Student: A tyrosine on one strand of this site meets a helix of the starting binder. The target is a DUF5110 domain-containing protein from Rhabditida, possibly just one domain, and the partner is a 63-residue minibinder.

Target: MREDPITLYIATNAKGDFANGTIYLDDGETYSYKKGEYAYWGIIFKKEHDYLHTIINKNLDKKGTLDSDIQIDKIIIRGAKFYPRTAHIYLDDFNPEPLDFEHDRETHVMEIKSPNAYITRDFRIDLHS

Starting binder: QLGGRLYAIIVPNEKDEEGNFSLLLDPRKYSEEEYRKRALEIADERAPEYREEVEEILDDIFR

Modelled complex:
């Protein structure tokens, strides 16, 4: 059965250079945590350089081995005070895929379209200015 | 009703890395009022300085 996708909202700090959070999933059953039937992942948005901002998803607890087919199908960044020209996603180190995005420069809201990244798998999105 | 979509909300937590805030609730289990209440309770507990930003996100979700 296909799982419902996620819209990921990121609200940045006042400078527009940082946000962080965690996502925890389990199968909803008693004792899933003790059986390793969970996933615990961290998402970080940050400014790496004047020309580069990133969104990175990483496994925070490798004892949790739940593999989910939940995808992020939209990312909304509130406080995007930078002006990328391109967006790419790395699902591995060597094969970036381009991403479409829209940026409302008056509201500082950016929408990254259809990254289709899995929340229980590594990824990096590079937003180049 | 949000029907068939999940929302994850993250905000900065610069004071305590273990206190990172995120919210993932199944909207099919909650009314709008219940979803907002739970989200704001978590924001007030974990990242109270970002409560207004979370309110704006909730307004966008339910608009």
């Amino acid at each position: 059965m296909r799982e419902d996708p996620i819209t990921l909202y990121i609200a940045t700090n006042a400078k527009g250079d940082f946000a962080n959070g965690t996502i925890y999933l389990d199968d909803g059953e008693t004792y899933s945590y003790k059986k390793g039937e969970y996933a615990y992942w961290g998402i970080i948005f940050k400014k790496e350089h004047d020309y580069l901002h990133t969104i990175i998803n990483k496994n925070l607890d490798k004892k949790g081995t739940l593999d989910s087919d939940i995808q992020i199908d939209k990312i909304i960044i509130r406080g995007a005070k930078f002006y990328p020209r391109t967006a790419h996603i790395y699902l591995d180190d060597f094969n970036p895929e381009p991403l479409d995005f829209e940026h409302d420069r008056e509201t500082h809201v950016m929408e990254i379209k259809s990254p289709n990244a899995y929340i229980t798998r590594d990824f990096r999105i590079d937003l180049h200015s | 009703q949000l029907g068939g979509r999940l929302y994850a909300i993250i905000v900065p937590n610069e004071k305590d890395e273990e206190g990172n805030f995120s919210l993932l609730l199944d909207p099919r289990k909650y009314s709008e009022e219940e979803y907002r209440k739970r989200a704001l309770e978590i924001a007030d507990e974990r990242a109270p300085e970002y409560r207004e930003e979370v309110e704006e996100i909730l307004d966008d979700i339910f608009r």

Tutor: That is the target's Tyr9, and the binder's first strand pairs with the strand carrying it. All structures and outcomes here are computed, not measured. Every swap is in the binder, made on the best design so far, the template.

Student: In the first trial, is arginine in place of Leu24 predicted to bind worse?

Tutor: Yes, far worse. Leu24, on the second strand, rests against the target's Ile6, whereas the arginine variant finds no reliable pose. A charge probably suits that greasy spot poorly.

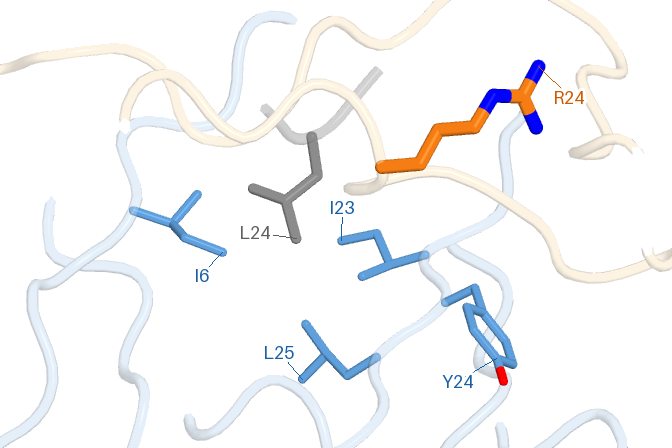
Arginine in place of Leu24 near target Ile6, Ile23 and Leu25, with the old side chain gray, the new orange and the target blue. Throughout, dashed lines are the polar contacts of just the one model drawn; some don't hold up in repeat predictions, and the text doesn't count them.

Student: Does leucine in place of Tyr7, with methionine for Ala8, leucine for Tyr50 and threonine for Glu56, raise, lower or preserve predicted binding?

Tutor: It lowers it sharply, leaving the pose uncertain. In the template, Tyr7 and Ala8 lie along the target's Thr7 and Tyr9, Tyr50 meets its Asn13, and Glu56 forms a salt bridge with its Arg78. Any of these swaps could be responsible.

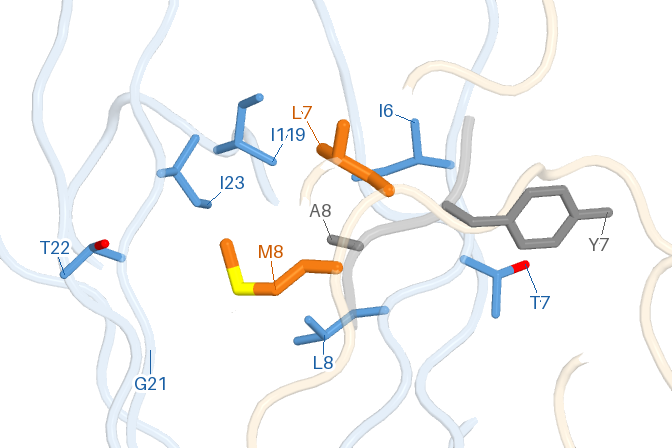
Methionine for Ala8 and leucine for Tyr7, near target Thr7, Leu8 and Ile23.

Student: Which way does serine in place of Arg5, with serine for Gly19, phenylalanine for Tyr35 and leucine for Ile42, push predicted binding?

Tutor: Upward, making this the template. Loop residue Arg5 hydrogen-bonds to the target's Thr7 and pairs with its Asp73, while serine only grazes its Pro5. The other positions have no lasting target contact before or after, so the contacts leave the gain unexplained.

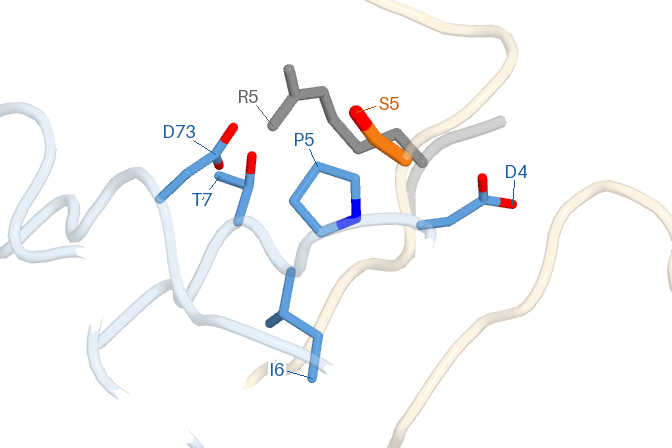
Serine in place of Arg5, near target Pro5, Thr7 and Asp73.

Student: True or false: tyrosine in place of Val11, with leucine for Arg28, phenylalanine for Ile57 and threonine for Ile61, weakens predicted binding.

Tutor: True, greatly, and no dependable pose emerges. Arg28's salt bridge to the target's Asp4 goes, and both helix isoleucines against its Tyr9 change. Val11 only skims the target, but new rings at 11 and 57 might crowd the interface.

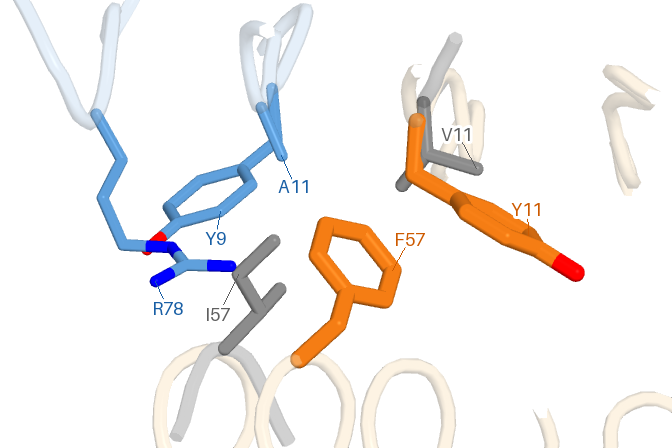
Phenylalanine for Ile57 and tyrosine for Val11, near target Tyr9, Ala11 and Arg78.

Student: Going by the predictions, should valine in place of Leu6, with phenylalanine for Leu24, be avoided?

Tutor: Yes, binding drops. Valine keeps the backbone hydrogen bonds and touches the target's Ile6, but no longer reaches its Ile70. Phenylalanine adds contact with target Ile23 and Leu25, yet the pair loses overall, so fit may matter more than bulk.

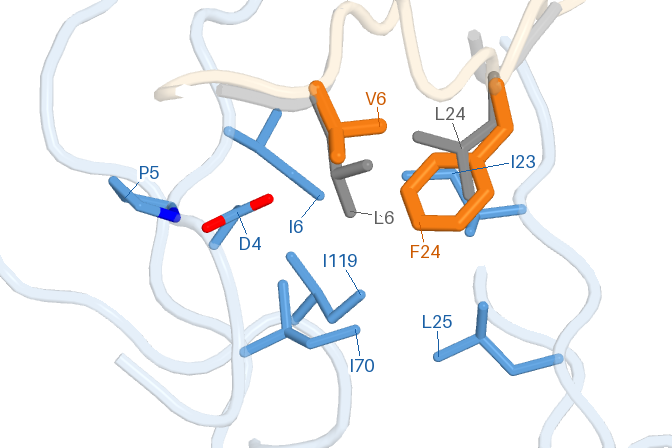
Valine for Leu6 and phenylalanine for Leu24, near target Ile6, Ile23, Leu25 and Ile70.

Student: Is alanine in place of Ser5, with arginine for Ser22, serine for Tyr50 and glutamine for Glu56, expected to bind worse?

Tutor: Yes, much worse, with no trustworthy pose. Ser22, on the second strand, sits against the target's Gly21 and hydrogen-bonds to its Thr22, where arginine may not fit. Tyr50's ring and Glu56's charge also go, so the cause stays open.

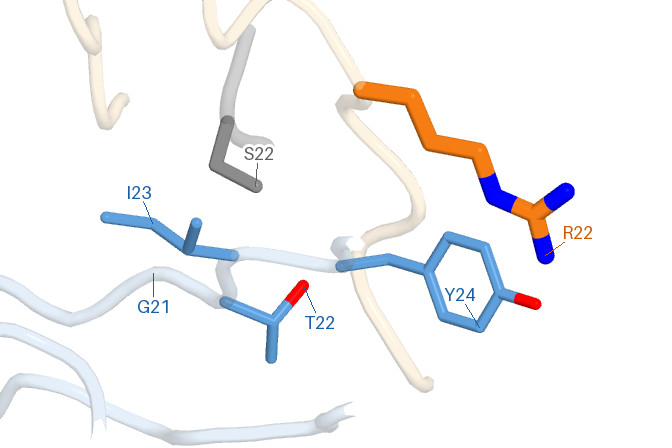
Arginine in place of Ser22, near target Gly21, Thr22 and Ile23.

Student: Does tryptophan in place of Asp26, with glutamine for Lys29, raise, lower or preserve modelled binding?

Tutor: It lowers it greatly. Neither original loop residue holds the target, nor does the glutamine. Tryptophan reaches the target's Glu3, Leu25 and Ile70, but Tyr50 loses target Asn13 and Asp60 loses its packing against target Tyr9. Perhaps the new contact shifts the whole binder.

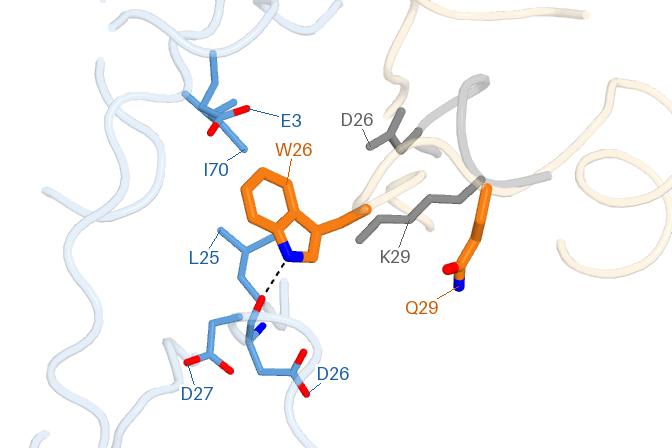
Tryptophan for Asp26 and glutamine for Lys29, near target Glu3, Leu25 and Ile70.

Student: Where does tryptophan in place of Pro12, with methionine for Glu53, tryptophan for Glu56 and glutamine for Asp60, send predicted binding?

Tutor: Steeply downward, with the pose unresolved. Pro12 nestles against the target's Thr12, Asn13, Phe18 and Ala19, probably too snugly for tryptophan. The helix also loses the acids that bond to target Arg78 and Tyr9.

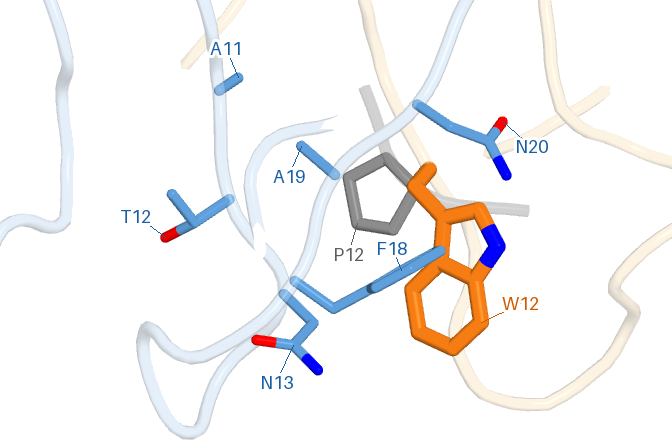
Tryptophan in place of Pro12, near target Thr12, Asn13, Phe18 and Ala19.

Student: True or false: threonine in place of Asp16, with isoleucine for Glu53, loosens predicted binding.

Tutor: False, it tightens it, and both swaps join the template. On the helix, Glu53 only brushes the target's Ala11, whereas isoleucine lies against its Arg78, plausibly along the nonpolar stem. Neither residue at loop position 16 holds the target here, though that swap may still contribute.

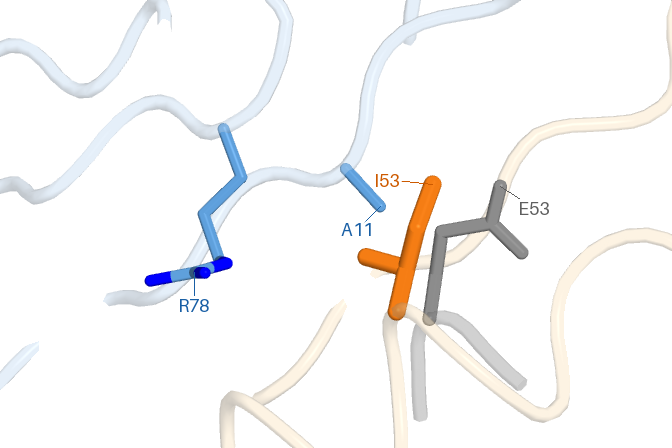
Isoleucine in place of Glu53, near target Ala11 and Arg78.

Student: Do the predictions advise against glycine in place of Ser19?

Tutor: No, it boosts binding greatly, and this return to the starting residue enters the template. Serine presses on the target's Asn20, while glycine hardly meets it. The binder's Asn13 backbone now hydrogen-bonds to that Asn20, and its Glu14 to target Asn13, despite nearing the like-charged target Asp17. Glycine's flexibility may let this loop settle better.

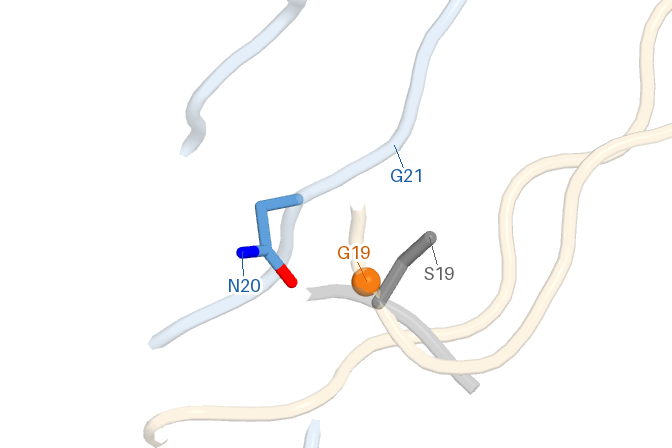
Glycine in place of Ser19, near target Asn20 and Gly21.

Student: Is threonine in place of Glu17, with glutamine for Glu56, predicted to bind worse?

Tutor: No, about equally, so the template stays. Glu17 merely skims the target, while threonine touches its Leu60 and makes a backbone hydrogen bond to its Asn20. Gln56 replaces the salt bridge to target Arg78 with a hydrogen bond. Both swaps may be neutral, or they may cancel.

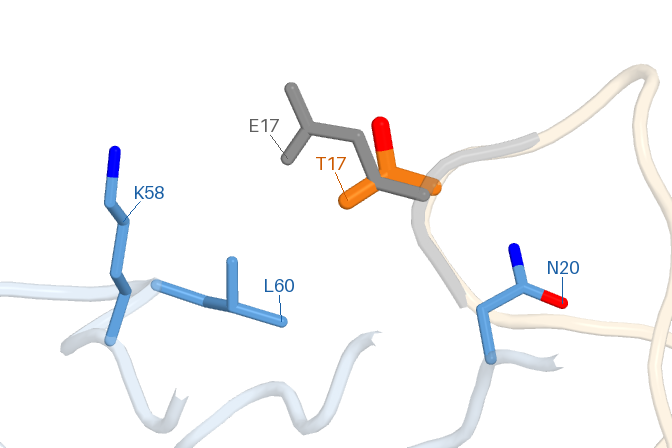
Threonine in place of Glu17, near target Asn20, Lys58 and Leu60.

Student: Does leucine in place of Glu18 raise, lower or preserve expected binding?

Tutor: It preserves it, and the template is unchanged. Both side chains lean on the target's Thr22, and leucine also reaches its Tyr40. This loop position seems to need neither the charge nor the added nonpolar contact.

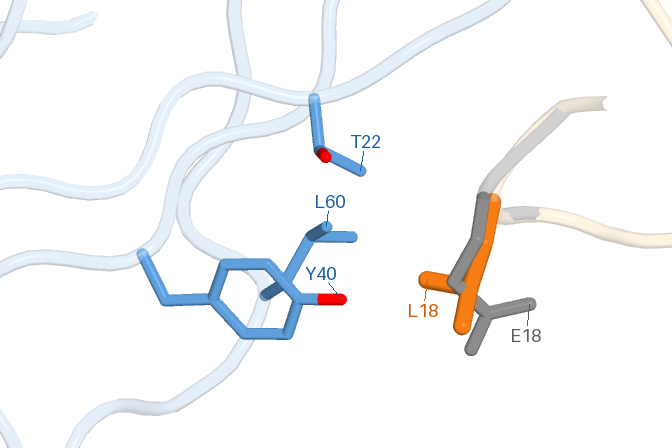
Leucine in place of Glu18, near target Thr22, Tyr40 and Leu60.

Student: Which way does arginine in place of Tyr7, with phenylalanine for Ile61, move predicted binding?

Tutor: Far downward. Tyr7 covers the target's Thr7, while arginine makes only glancing contact there and at its Tyr9. Phenylalanine meets that Tyr9 as Ile61 does. Losing Tyr7's flat ring is a plausible cause, though the swaps are not separated.

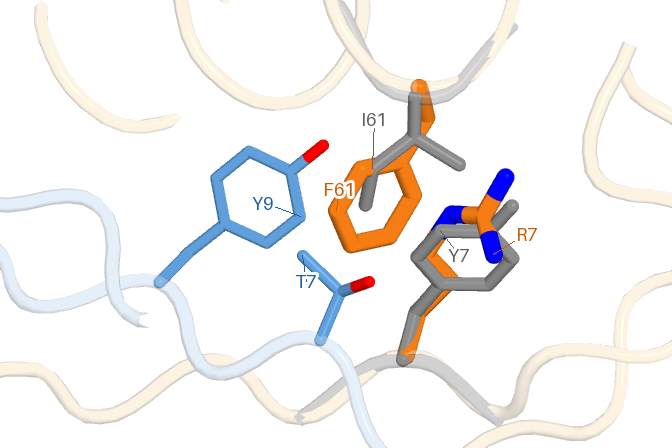
Arginine for Tyr7 and phenylalanine for Ile61, near target Thr7 and Tyr9.

Student: True or false: methionine in place of Ala8, with threonine for Ile10, threonine for Tyr50 and leucine for Ile57, is modelled to bind less tightly.

Tutor: True, far less, and its placement is uncertain. On the paired strand, Ala8 fits against the target's Leu8 and Ile23, and Ile10 against its Ile10 and Ile43. Methionine may overfill one spot and polar threonine underfill the other, but the helix swaps could matter too.

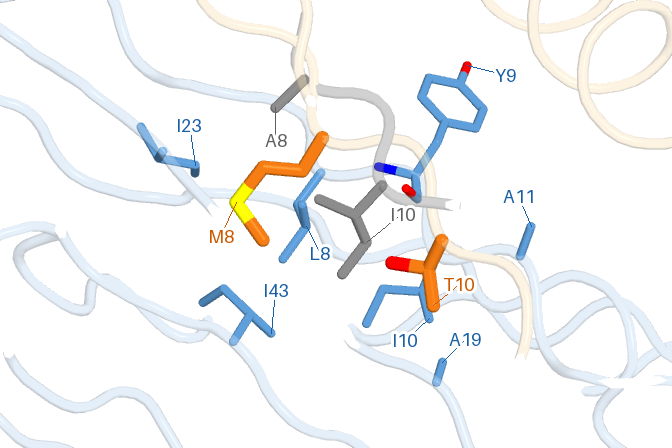
Methionine for Ala8 and threonine for Ile10, near target Leu8, Ile10, Ile23 and Ile43.

Student: On predicted binding, should aspartate in place of Gly4, with leucine for Ala8, phenylalanine for Val11 and serine for Asn13, be avoided?

Tutor: Yes, it falls a long way. Leu8 keeps the strand pairing but loses the target's Ile23. Phe11 gains a backbone hydrogen bond to target Asn20 as Ser13 loses one, and Glu14's bond to target Asn13 disappears. Position 4 stays peripheral. Both strand and loop may be disturbed.

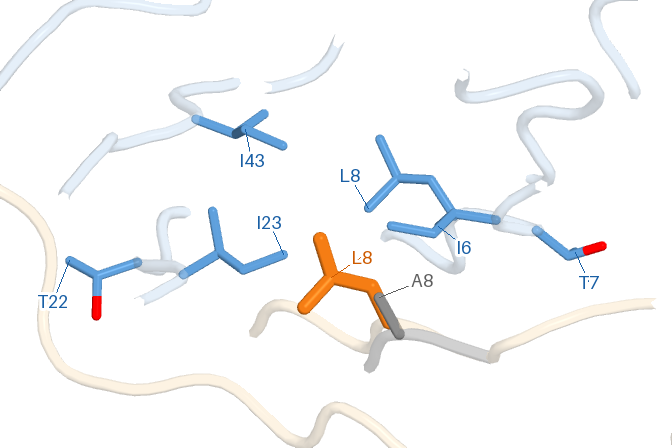
Leucine in place of Ala8, near target Leu8, Ile23 and Ile43.

Student: Is leucine in place of Pro12, with leucine for Ser22, methionine for Leu24 and methionine for Arg28, expected to bind worse?

Tutor: Yes, far worse, without a convincing pose. The originals meet the target's Ala11 and Ala19, Thr22, Ile6 and Asp4, respectively. Nonpolar replacements cannot supply Ser22's hydroxyl or Arg28's charge, which may account for part of the loss.

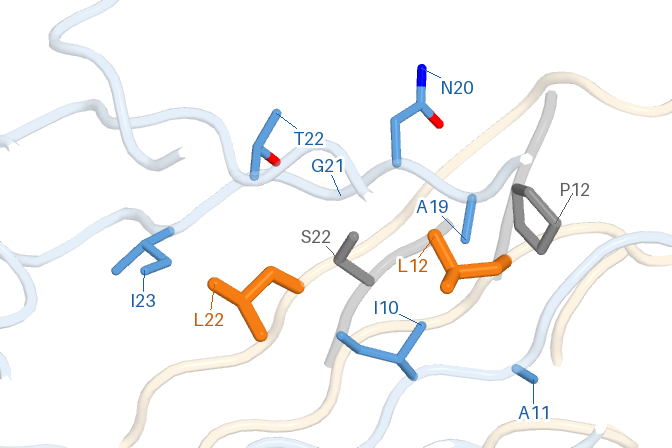
Leucine for both Pro12 and Ser22, near target Ala11, Ala19 and Thr22.

Student: Does threonine in place of Ala8, with proline for Glu18, raise, lower or preserve predicted binding?

Tutor: It lowers it sharply. Threonine keeps the backbone bonds but loses the target's Ile23, and proline largely lets go of its Thr22. A branched side chain may crowd position 8, or proline may distort the loop.

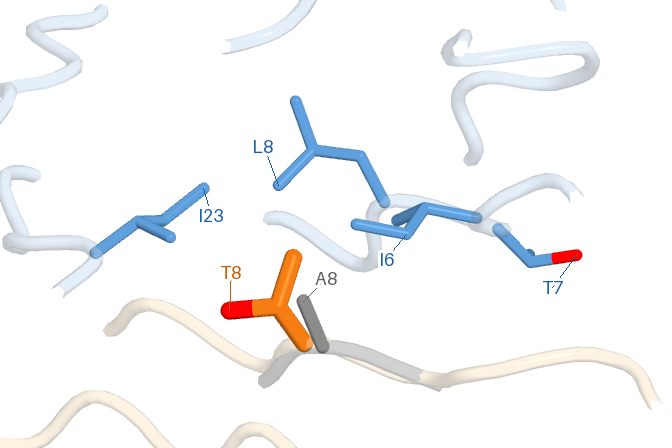
Threonine in place of Ala8, near target Ile6, Leu8 and Ile23.

Student: Which design comes out best, and what does this target want?

Tutor: The template from the tenth trial, predicted to bind far better than the start, with a confidently modelled interface. It carries Ser5, Thr16, Phe35, Leu42 and Ile53.

Final binder: QLGGSLYAIIVPNEKTEEGNFSLLLDPRKYSEEEFRKRALELADERAPEYREIVEEILDDIFR

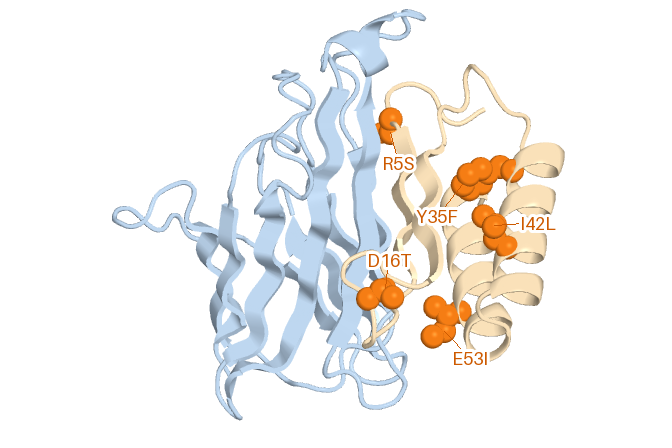
The final complex, target pale blue and binder pale orange, with side chains that differ from the start as orange spheres.

Tutor: The predictions favor a binder strand, Leu6 to Ile10, paired with the target's backbone from Pro5 to Ala11. They favor an aromatic Tyr7, a small Ala8 and a nonpolar Ile10, with Leu6 and Leu24 against target Ile6. In the following loop they favor compact Pro12 and flexible Gly19, with backbone hydrogen bonds to target Asn20. Small, polar Ser22 meets target Thr22, and positive Arg28 meets target Asp4.

On the helix, they favor Tyr50 against target Asn13, isoleucines at 53, 57 and 61 across target Ala11, Arg78 and Tyr9, and hydrogen-bonding partners for the latter two at 56 and 60. Positions 17 and 18 appear to allow some variety.

The clearest things to avoid are arginine at 24 and serine at 19. Larger side chains at 8, 12, 22 and 26 also accompany predicted losses, though always alongside other swaps.